Engineer: The site mixes greasy side chains with charged ones, so a binder has to cover the first without stranding the second. The target is an ECF subfamily RNA polymerase sigma-24 subunit from Clostridium.

Target sequence: MINKGNFIRGLKNSDPKALDFIIEQYSNLIFKVAYSVLRNRELTEECMNDVFLKIWDNAKYFNKDSGQFTKWIMVMTKYTAIDLLRKEVRQPDKVDISSIEIGDTNNLDESLSHKEKLIEVEKEINNMRPLDKEIFLRRFYLGQDTKEISKNIGISEKLINLKVFRGRKRLREKLINKGC

Starting minibinder: LREILRLRFSPEFFEEVAEFFHELFKIVYRALEEFEKSGGSEEDIEDVFDALLSLLVFYWVFRQMFEAYQRRRRRQ

Backbone model:
């Protein structure tokens, strides 16, 4: 029986029901990510199939919890979608630049808004105190849990949790714009 | 991570990676907004936000490495 608590292990054991679970749970996310890049249903469906095959083939390299799995899927989906776009552009007989409207067309205002949000986040991370920045990097870049960070830095788990909570909250407020 | 720092970096490579992260951020952020608007579970929203945050930190690390590489490339 494949569920949210064991599907990654099932996938590593090549259990087809684990792939079925991932298709059921992640297809909507994968579609939204791929379609945002490709803006073409046929290419999006092709991208989704490629993503599921890549998940199947590469699950053995995944050693993190389920939250990190979602990140892994998003990155893989985007990379796969970009690769498909490059293939479409490199086929002269099928070159339709207007149907591959990525980033620089009617989404200019939306793109500028997202770039501004990225600048705000980069500025927020740059302005963190050195200790807060290292904790943040260990948690979100290296994927270390609180106990592992505590061991590496020599600071209590309670203080680490507080700093992560505060930093995470500040960044969410910058990104979500709730009444600020 | 340090092995990536020893790879050859070019302005074109940096632009490709930066564009990749910009596009990925846009996609994940839009997904977060859609989950929040559709009344997705709080757990799912938090998972998407944590993925977005990890992506932003990956991007920040990349920019730090590239800026450090560019400083060293300038006539030291």

Analyst: Every structure and binding effect here is computed, not measured. Each variant is compared with the baseline, the best design so far.

Engineer: What does p.Arg63Leu do?

Analyst: By the model, binding is about as likely as before, so the baseline stays. In the binder's third helix, Arg63 forms a salt bridge with target Glu122. Leucine still touches that glutamate without pairing with its charge, which suggests the bridge is dispensable.

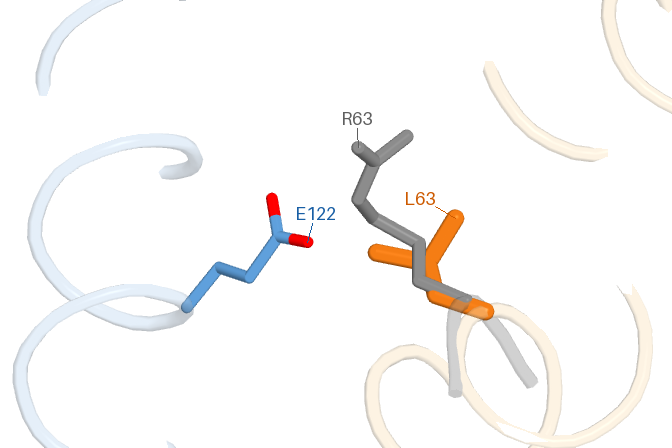
The p.Arg63Leu swap near Glu122, with the old side chain gray, the new one orange and target residues blue. Throughout, dashed lines are the polar contacts of just the one model drawn; the description keeps to bonds found in a majority of the models.

Engineer: And p.Glu43Leu with p.Leu56Asp?

Analyst: This variant is far less likely to bind, by the model, and is dropped. It has no reliable predicted placement. Binder Glu43 has no steady partner, whereas Leu56 rests against target Leu118 and Val121. Burying a carboxylate there is the probable cost, though the swaps are not separated.

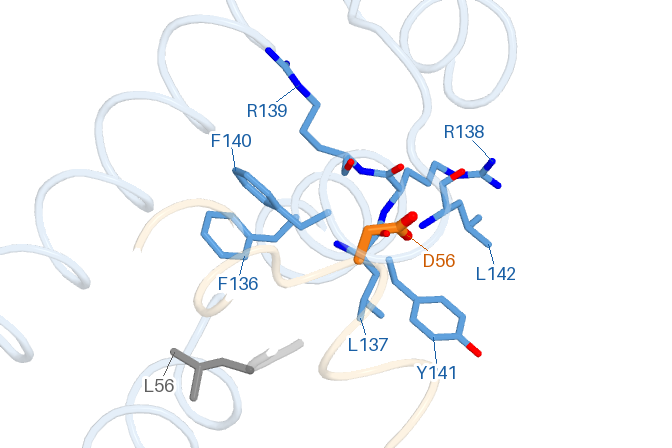
The p.Leu56Asp swap, overlaid on the earlier pose, with target Phe136 through Leu142.

Engineer: What about p.Asp47Arg?

Analyst: The model rates it more likely to bind, and it becomes the baseline. Asp47, in the binder's third helix, makes no lasting contact; arginine grazes target Leu85 as the binder repositions. That hardly explains the gain, though a positive charge may suit nearby target Glu88.

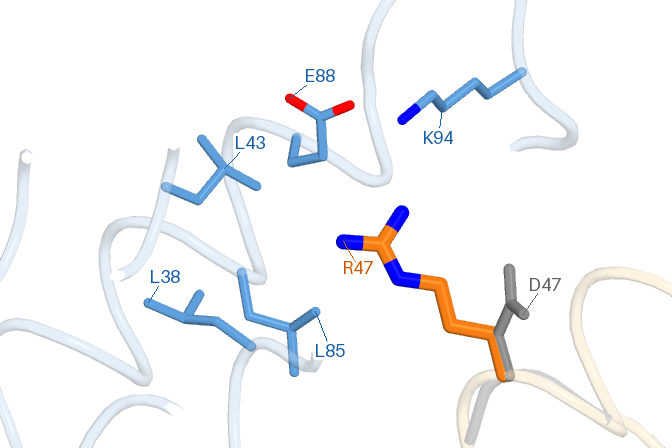
The p.Asp47Arg swap with target Leu85, Glu88 and Lys94.

Engineer: How do p.Leu7Gly, p.Arg30Glu and p.Arg63Phe fare together?

Analyst: Predicted binding becomes less likely, so none is kept. In the binder's second helix, Arg30 pairs with target Glu110, and glutamate turns that attraction into likely repulsion. Binder Phe63 also gives up the bridge to target Glu122, while Gly7, off the interface, could loosen the first helix. Any of them may contribute.

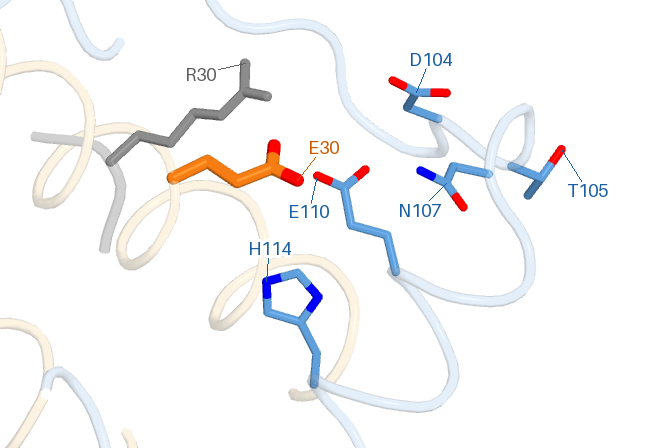
The p.Arg30Glu swap near target Glu110 and His114.

Engineer: And p.Phe58Tyr with p.Arg63Lys?

Analyst: The modelled chance of binding holds level, and the baseline stands. Both swaps preserve the chemistry: binder Tyr58 still meets target Tyr141, and Lys63 keeps the salt bridge to target Glu122.

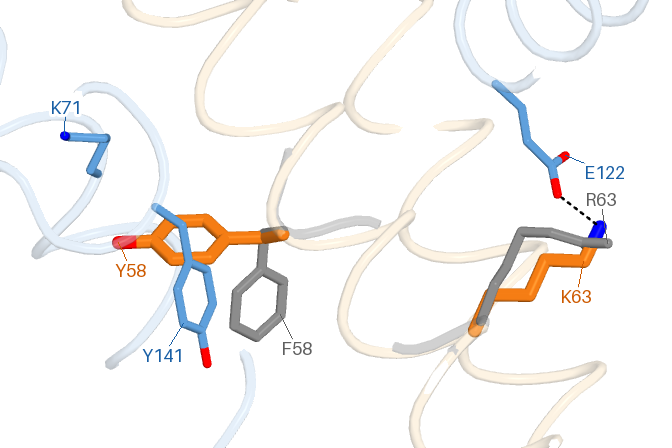
The p.Phe58Tyr and p.Arg63Lys swaps with target Tyr141 and Glu122.

Engineer: What comes of p.Val17Met, p.His22Phe and p.Trp60Tyr?

Analyst: The variant is more likely to bind, by the model, and all three carry forward. In the binder's second helix, Met17 reaches target Leu29 and Met74, where valine had no steady contact. Phe22 extends histidine's contact with target Lys115 to His114 and Leu118. Binder Tyr60 keeps tryptophan's hydrogen bond to target Asn126 and its contact with Ile125 and Leu137. Wider nonpolar coverage plausibly helps, but no single swap can be credited.

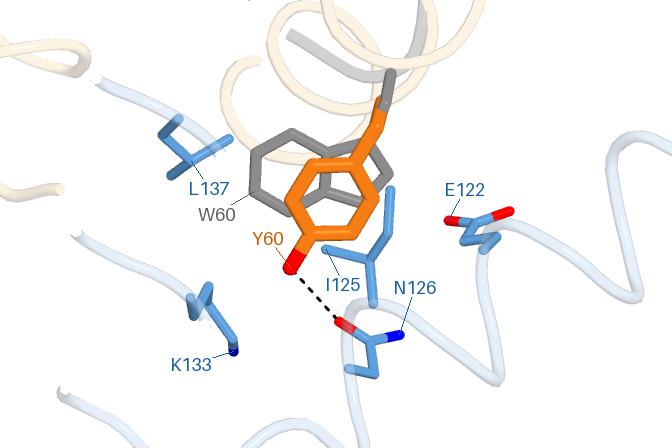
The p.Trp60Tyr swap among target Glu122, Ile125, Asn126, Lys133 and Leu137.

Engineer: What about p.Leu1Tyr, p.Ile45Ser and p.Val57Asp?

Analyst: The model finds binding much less likely and cannot place the binder with confidence, so they are discarded. In the baseline, binder Leu1 has no steady partner, Ile45 only brushes target Arg172, and Val57 nestles against target Phe136, Phe140 and Tyr141. A charge among those rings is the leading suspect, though it is not tested alone.

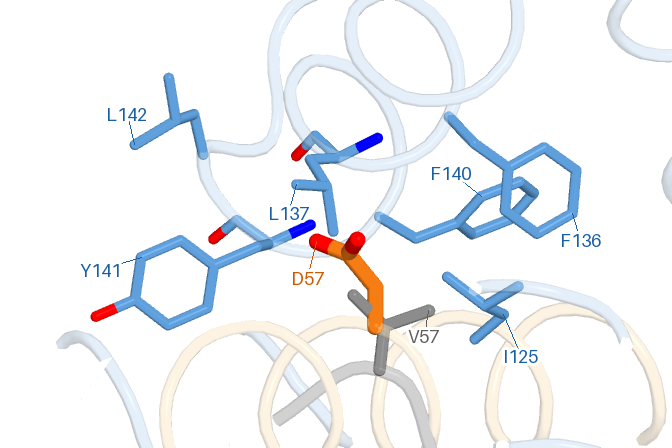
The p.Val57Asp swap, overlaid on the earlier pose, with target Phe136, Phe140 and Tyr141.

Engineer: And p.Phe20Ile?

Analyst: It is less likely to bind, by the model, so phenylalanine stays. From the binder's second helix, that ring spans target Val33, Met74 and Lys78. Isoleucine meets Tyr79 instead, the binder moves, and its Lys26 loses a hydrogen bond to target Ser111. The shorter, branched side chain apparently cannot cover the same patch.

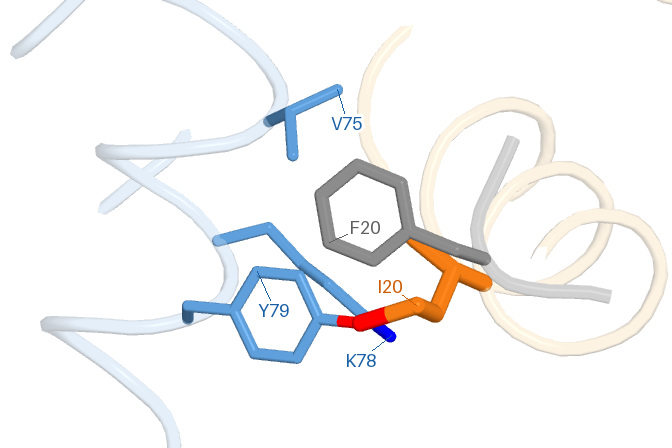
The p.Phe20Ile swap with target Val75, Lys78 and Tyr79.

Engineer: What happens with p.Phe25Ser and p.Gly40Ala?

Analyst: Binding becomes more likely in the prediction, making this the baseline. Binder Phe25 lies against target His114, Leu118 and Leu175, while serine just skims Leu118. However, binder Lys26 and Tyr29 now reach Leu118, and Phe22 gains target Ile119, so removing bulk may let neighbors settle. Ala40, like glycine, has no steady target contact but could stiffen its binder loop. Their shares are unresolved.

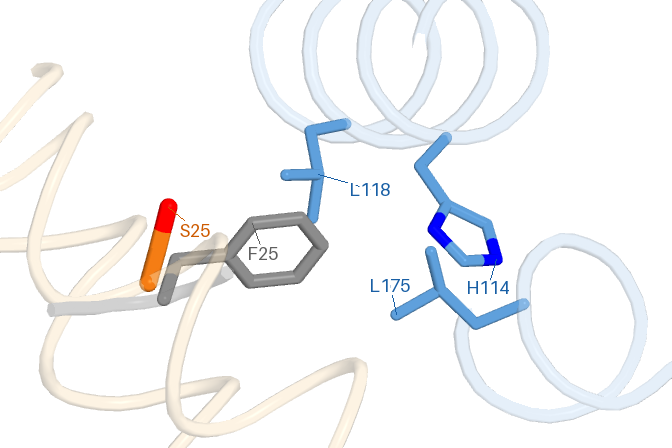
The p.Phe25Ser swap beside target His114, Leu118 and Leu175.

Engineer: And p.Glu36Lys, p.Phe49Trp and p.Phe58Leu?

Analyst: Together they leave predicted binding about as likely, and are not adopted. Binder position 36 loses target Ile176. Trp49 trades target Arg168 and Leu171 for Leu175 and Ile176, while Leu58 keeps Lys32 and Tyr141 but loses Ser36. Contacts seem redistributed rather than improved.

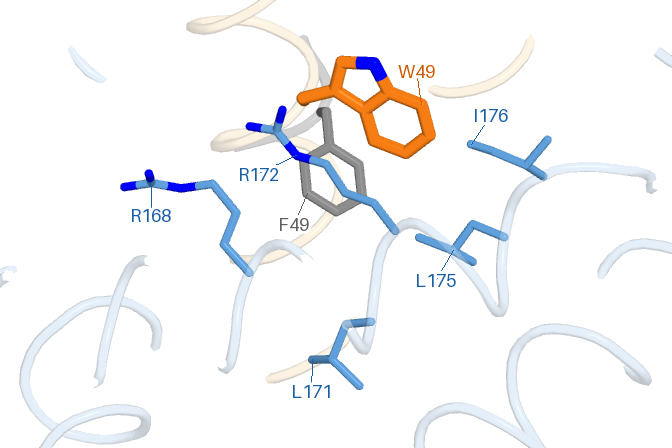
The p.Phe49Trp swap among target Arg168, Leu171, Arg172, Leu175 and Ile176.

Engineer: What does p.Leu32Tyr do?

Analyst: The model sees no real difference, so leucine remains. This second-helix binder position exchanges nonpolar contact with target Ile176 for a hydrogen bond to Arg172, apparently an even trade.

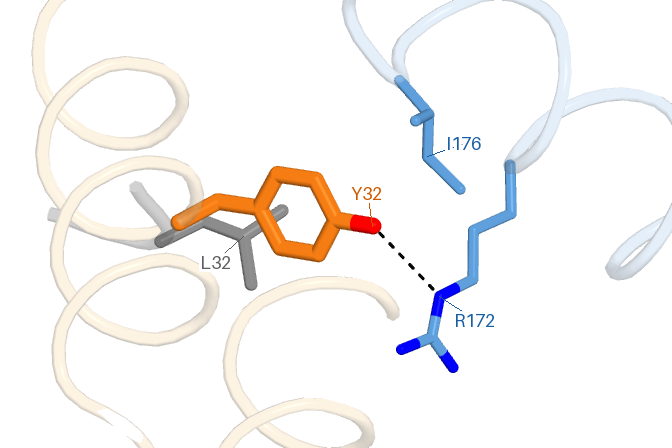
The p.Leu32Tyr swap with target Arg172 and Ile176.

Engineer: How about p.Glu16Arg with p.Glu34Tyr?

Analyst: Binding is neither more nor less likely, by the model, and the baseline holds. Binder Arg16 forfeits glutamate's salt bridge to target Lys71, and position 34 has no steady partner either way. That bridge seems to matter little.

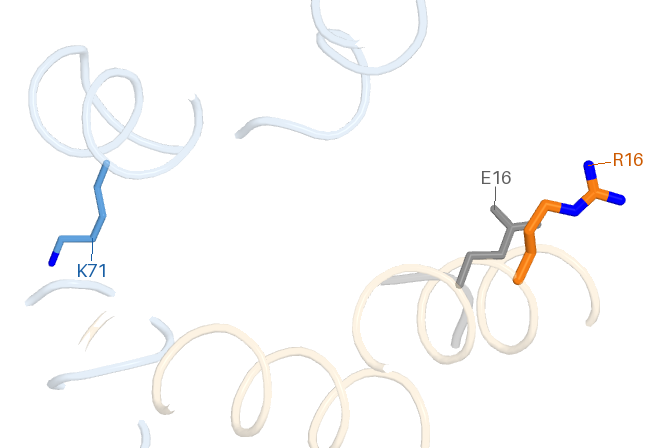
The p.Glu16Arg swap near target Lys71.

Engineer: And p.Phe35Leu, p.Glu36Lys and p.Glu42Asp?

Analyst: The predicted likelihood of binding hardly moves, so they are left out. Binder Leu35 keeps target Val89 but loses Gln91. Lys36 puts a positive charge near target Arg172, and the shorter Asp42 loses glutamate's bridge to it. The contacts do not explain why this is tolerated.

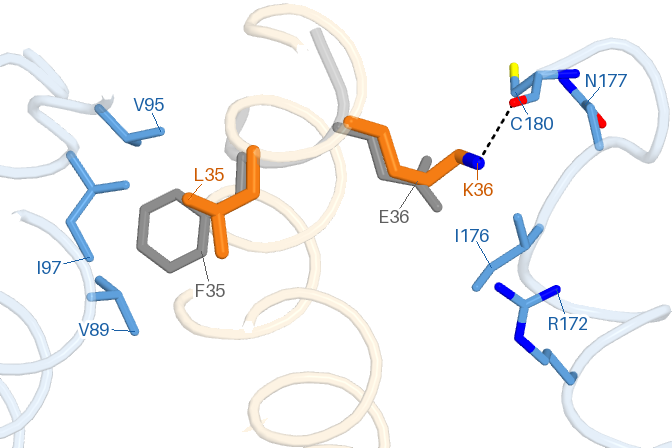
The p.Phe35Leu and p.Glu36Lys swaps with target Val89, Arg172 and Ile176.

Engineer: What of p.Ile4Val, p.Arg30Lys and p.Phe58Tyr?

Analyst: This variant ties with the baseline in the model and does not replace it. Binder position 4 moves from target Leu29 to Asn28, and Lys30 sheds arginine's now faint contacts. Tyr58 gains a hydrogen bond to the backbone of target Tyr141 but leaves Lys32 and Ser36, perhaps cancelling the benefit.

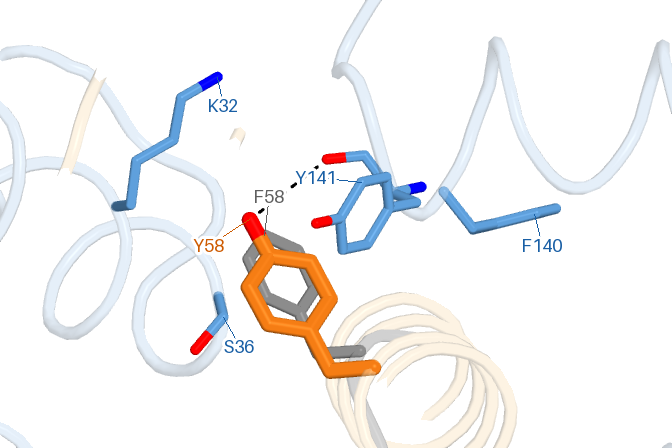
The p.Phe58Tyr swap with target Lys32, Ser36, Phe140 and Tyr141.

Engineer: And p.Asp44Glu with p.Val57Ala?

Analyst: The pair is more likely to bind, by the model, and joins the baseline. In the binder's third helix, Glu44 touches target Val89 as aspartate does. Ala57 loses valine's contact with target Leu137 but keeps Phe140 and Tyr141. A smaller uncharged group may fit better there, and both new residues favor helices, but the contacts alone do not explain the gain.

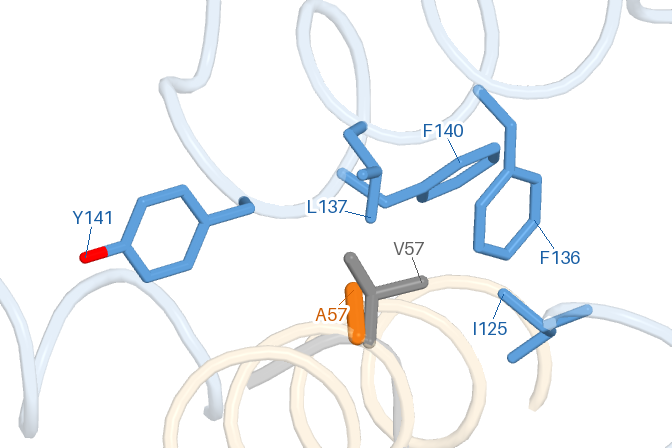
The p.Val57Ala swap beside target Leu137, Phe140 and Tyr141.

Engineer: What about p.Glu42Leu with p.Leu53Ile?

Analyst: Modelled binding stays about as likely, so neither is retained. Binder Leu42 cannot form glutamate's bridge to target Arg172. Ile53 meets target Phe136, Phe140, Arg168 and Leu171 just as leucine does, so that pocket seems to accept either shape.

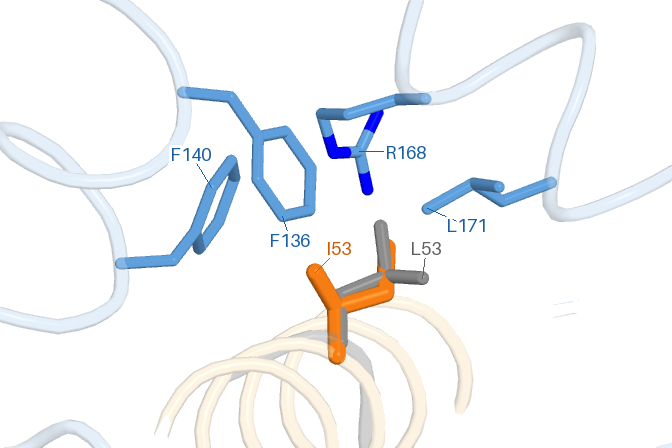
The p.Leu53Ile swap among target Phe136, Phe140, Arg168 and Leu171.

Engineer: And p.Ala51Gln with p.Gln64His?

Analyst: The prediction is essentially unchanged, as is the baseline. At binder position 51, the longer, polar glutamine meets target Arg39 in place of Val37. His64 only brushes target Glu122 and Asn126, adding little to glutamine's light contact.

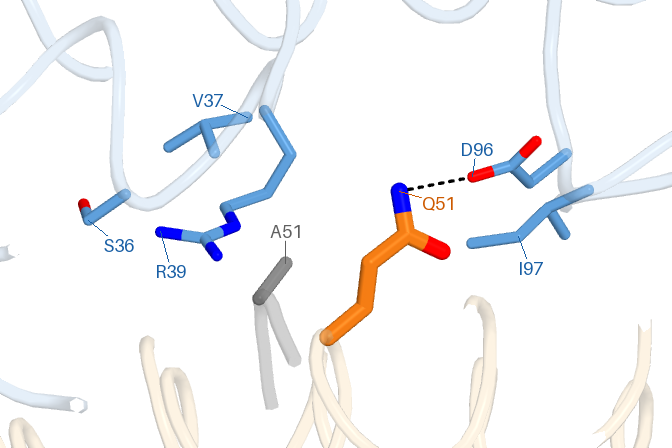
The p.Ala51Gln swap near target Ser36, Val37 and Arg39.

Engineer: Which design comes out best?

Analyst: The one combining p.Val17Met, p.His22Phe, p.Phe25Ser, p.Gly40Ala, p.Asp44Glu, p.Asp47Arg, p.Val57Ala and p.Trp60Tyr. By the model, it is far more likely to bind than the start, with a confidently predicted interface.

Final sequence: LREILRLRFSPEFFEEMAEFFFELSKIVYRALEEFEKSGASEEEIERVFDALLSLLAFYYVFRQMFEAYQRRRRRQ

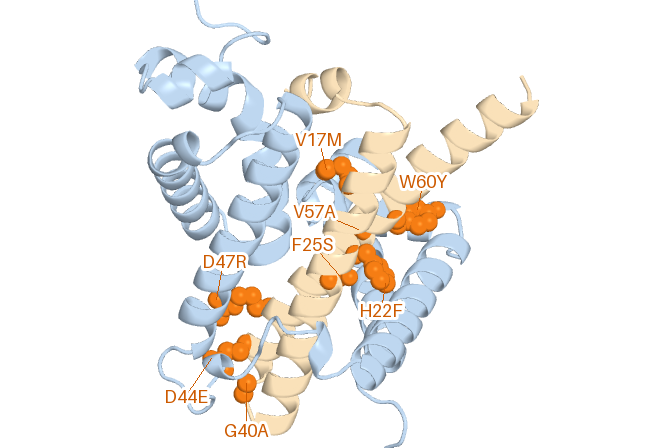
The final complex, with the target pale blue, the binder pale orange and changed side chains as orange spheres.

Engineer: So what does this target want from a binder?

Analyst: The predictions favor a nonpolar core on the binder's second and third helices. That means an aromatic ring at 20 for target Val33, Met74 and Lys78, and aliphatic side chains at 53 and 56 for the surfaces around target Phe140 and Leu118. Binder Phe22, a small residue at 25, Ala57 and Tyr60 also feature, though each arrives with other swaps.

Around that core, they favor binder Arg47, which ends up paired with target Glu88. Binder Glu46 and Asp50 pair with target Arg168 throughout the starting and final designs but are never varied, while the salt bridges from binder positions 16, 42 and 63 appear optional. Avoid isoleucine at 20 and, judging from combined swaps, an acid at 30 facing target Glu110 and above all aspartate at 56 or 57.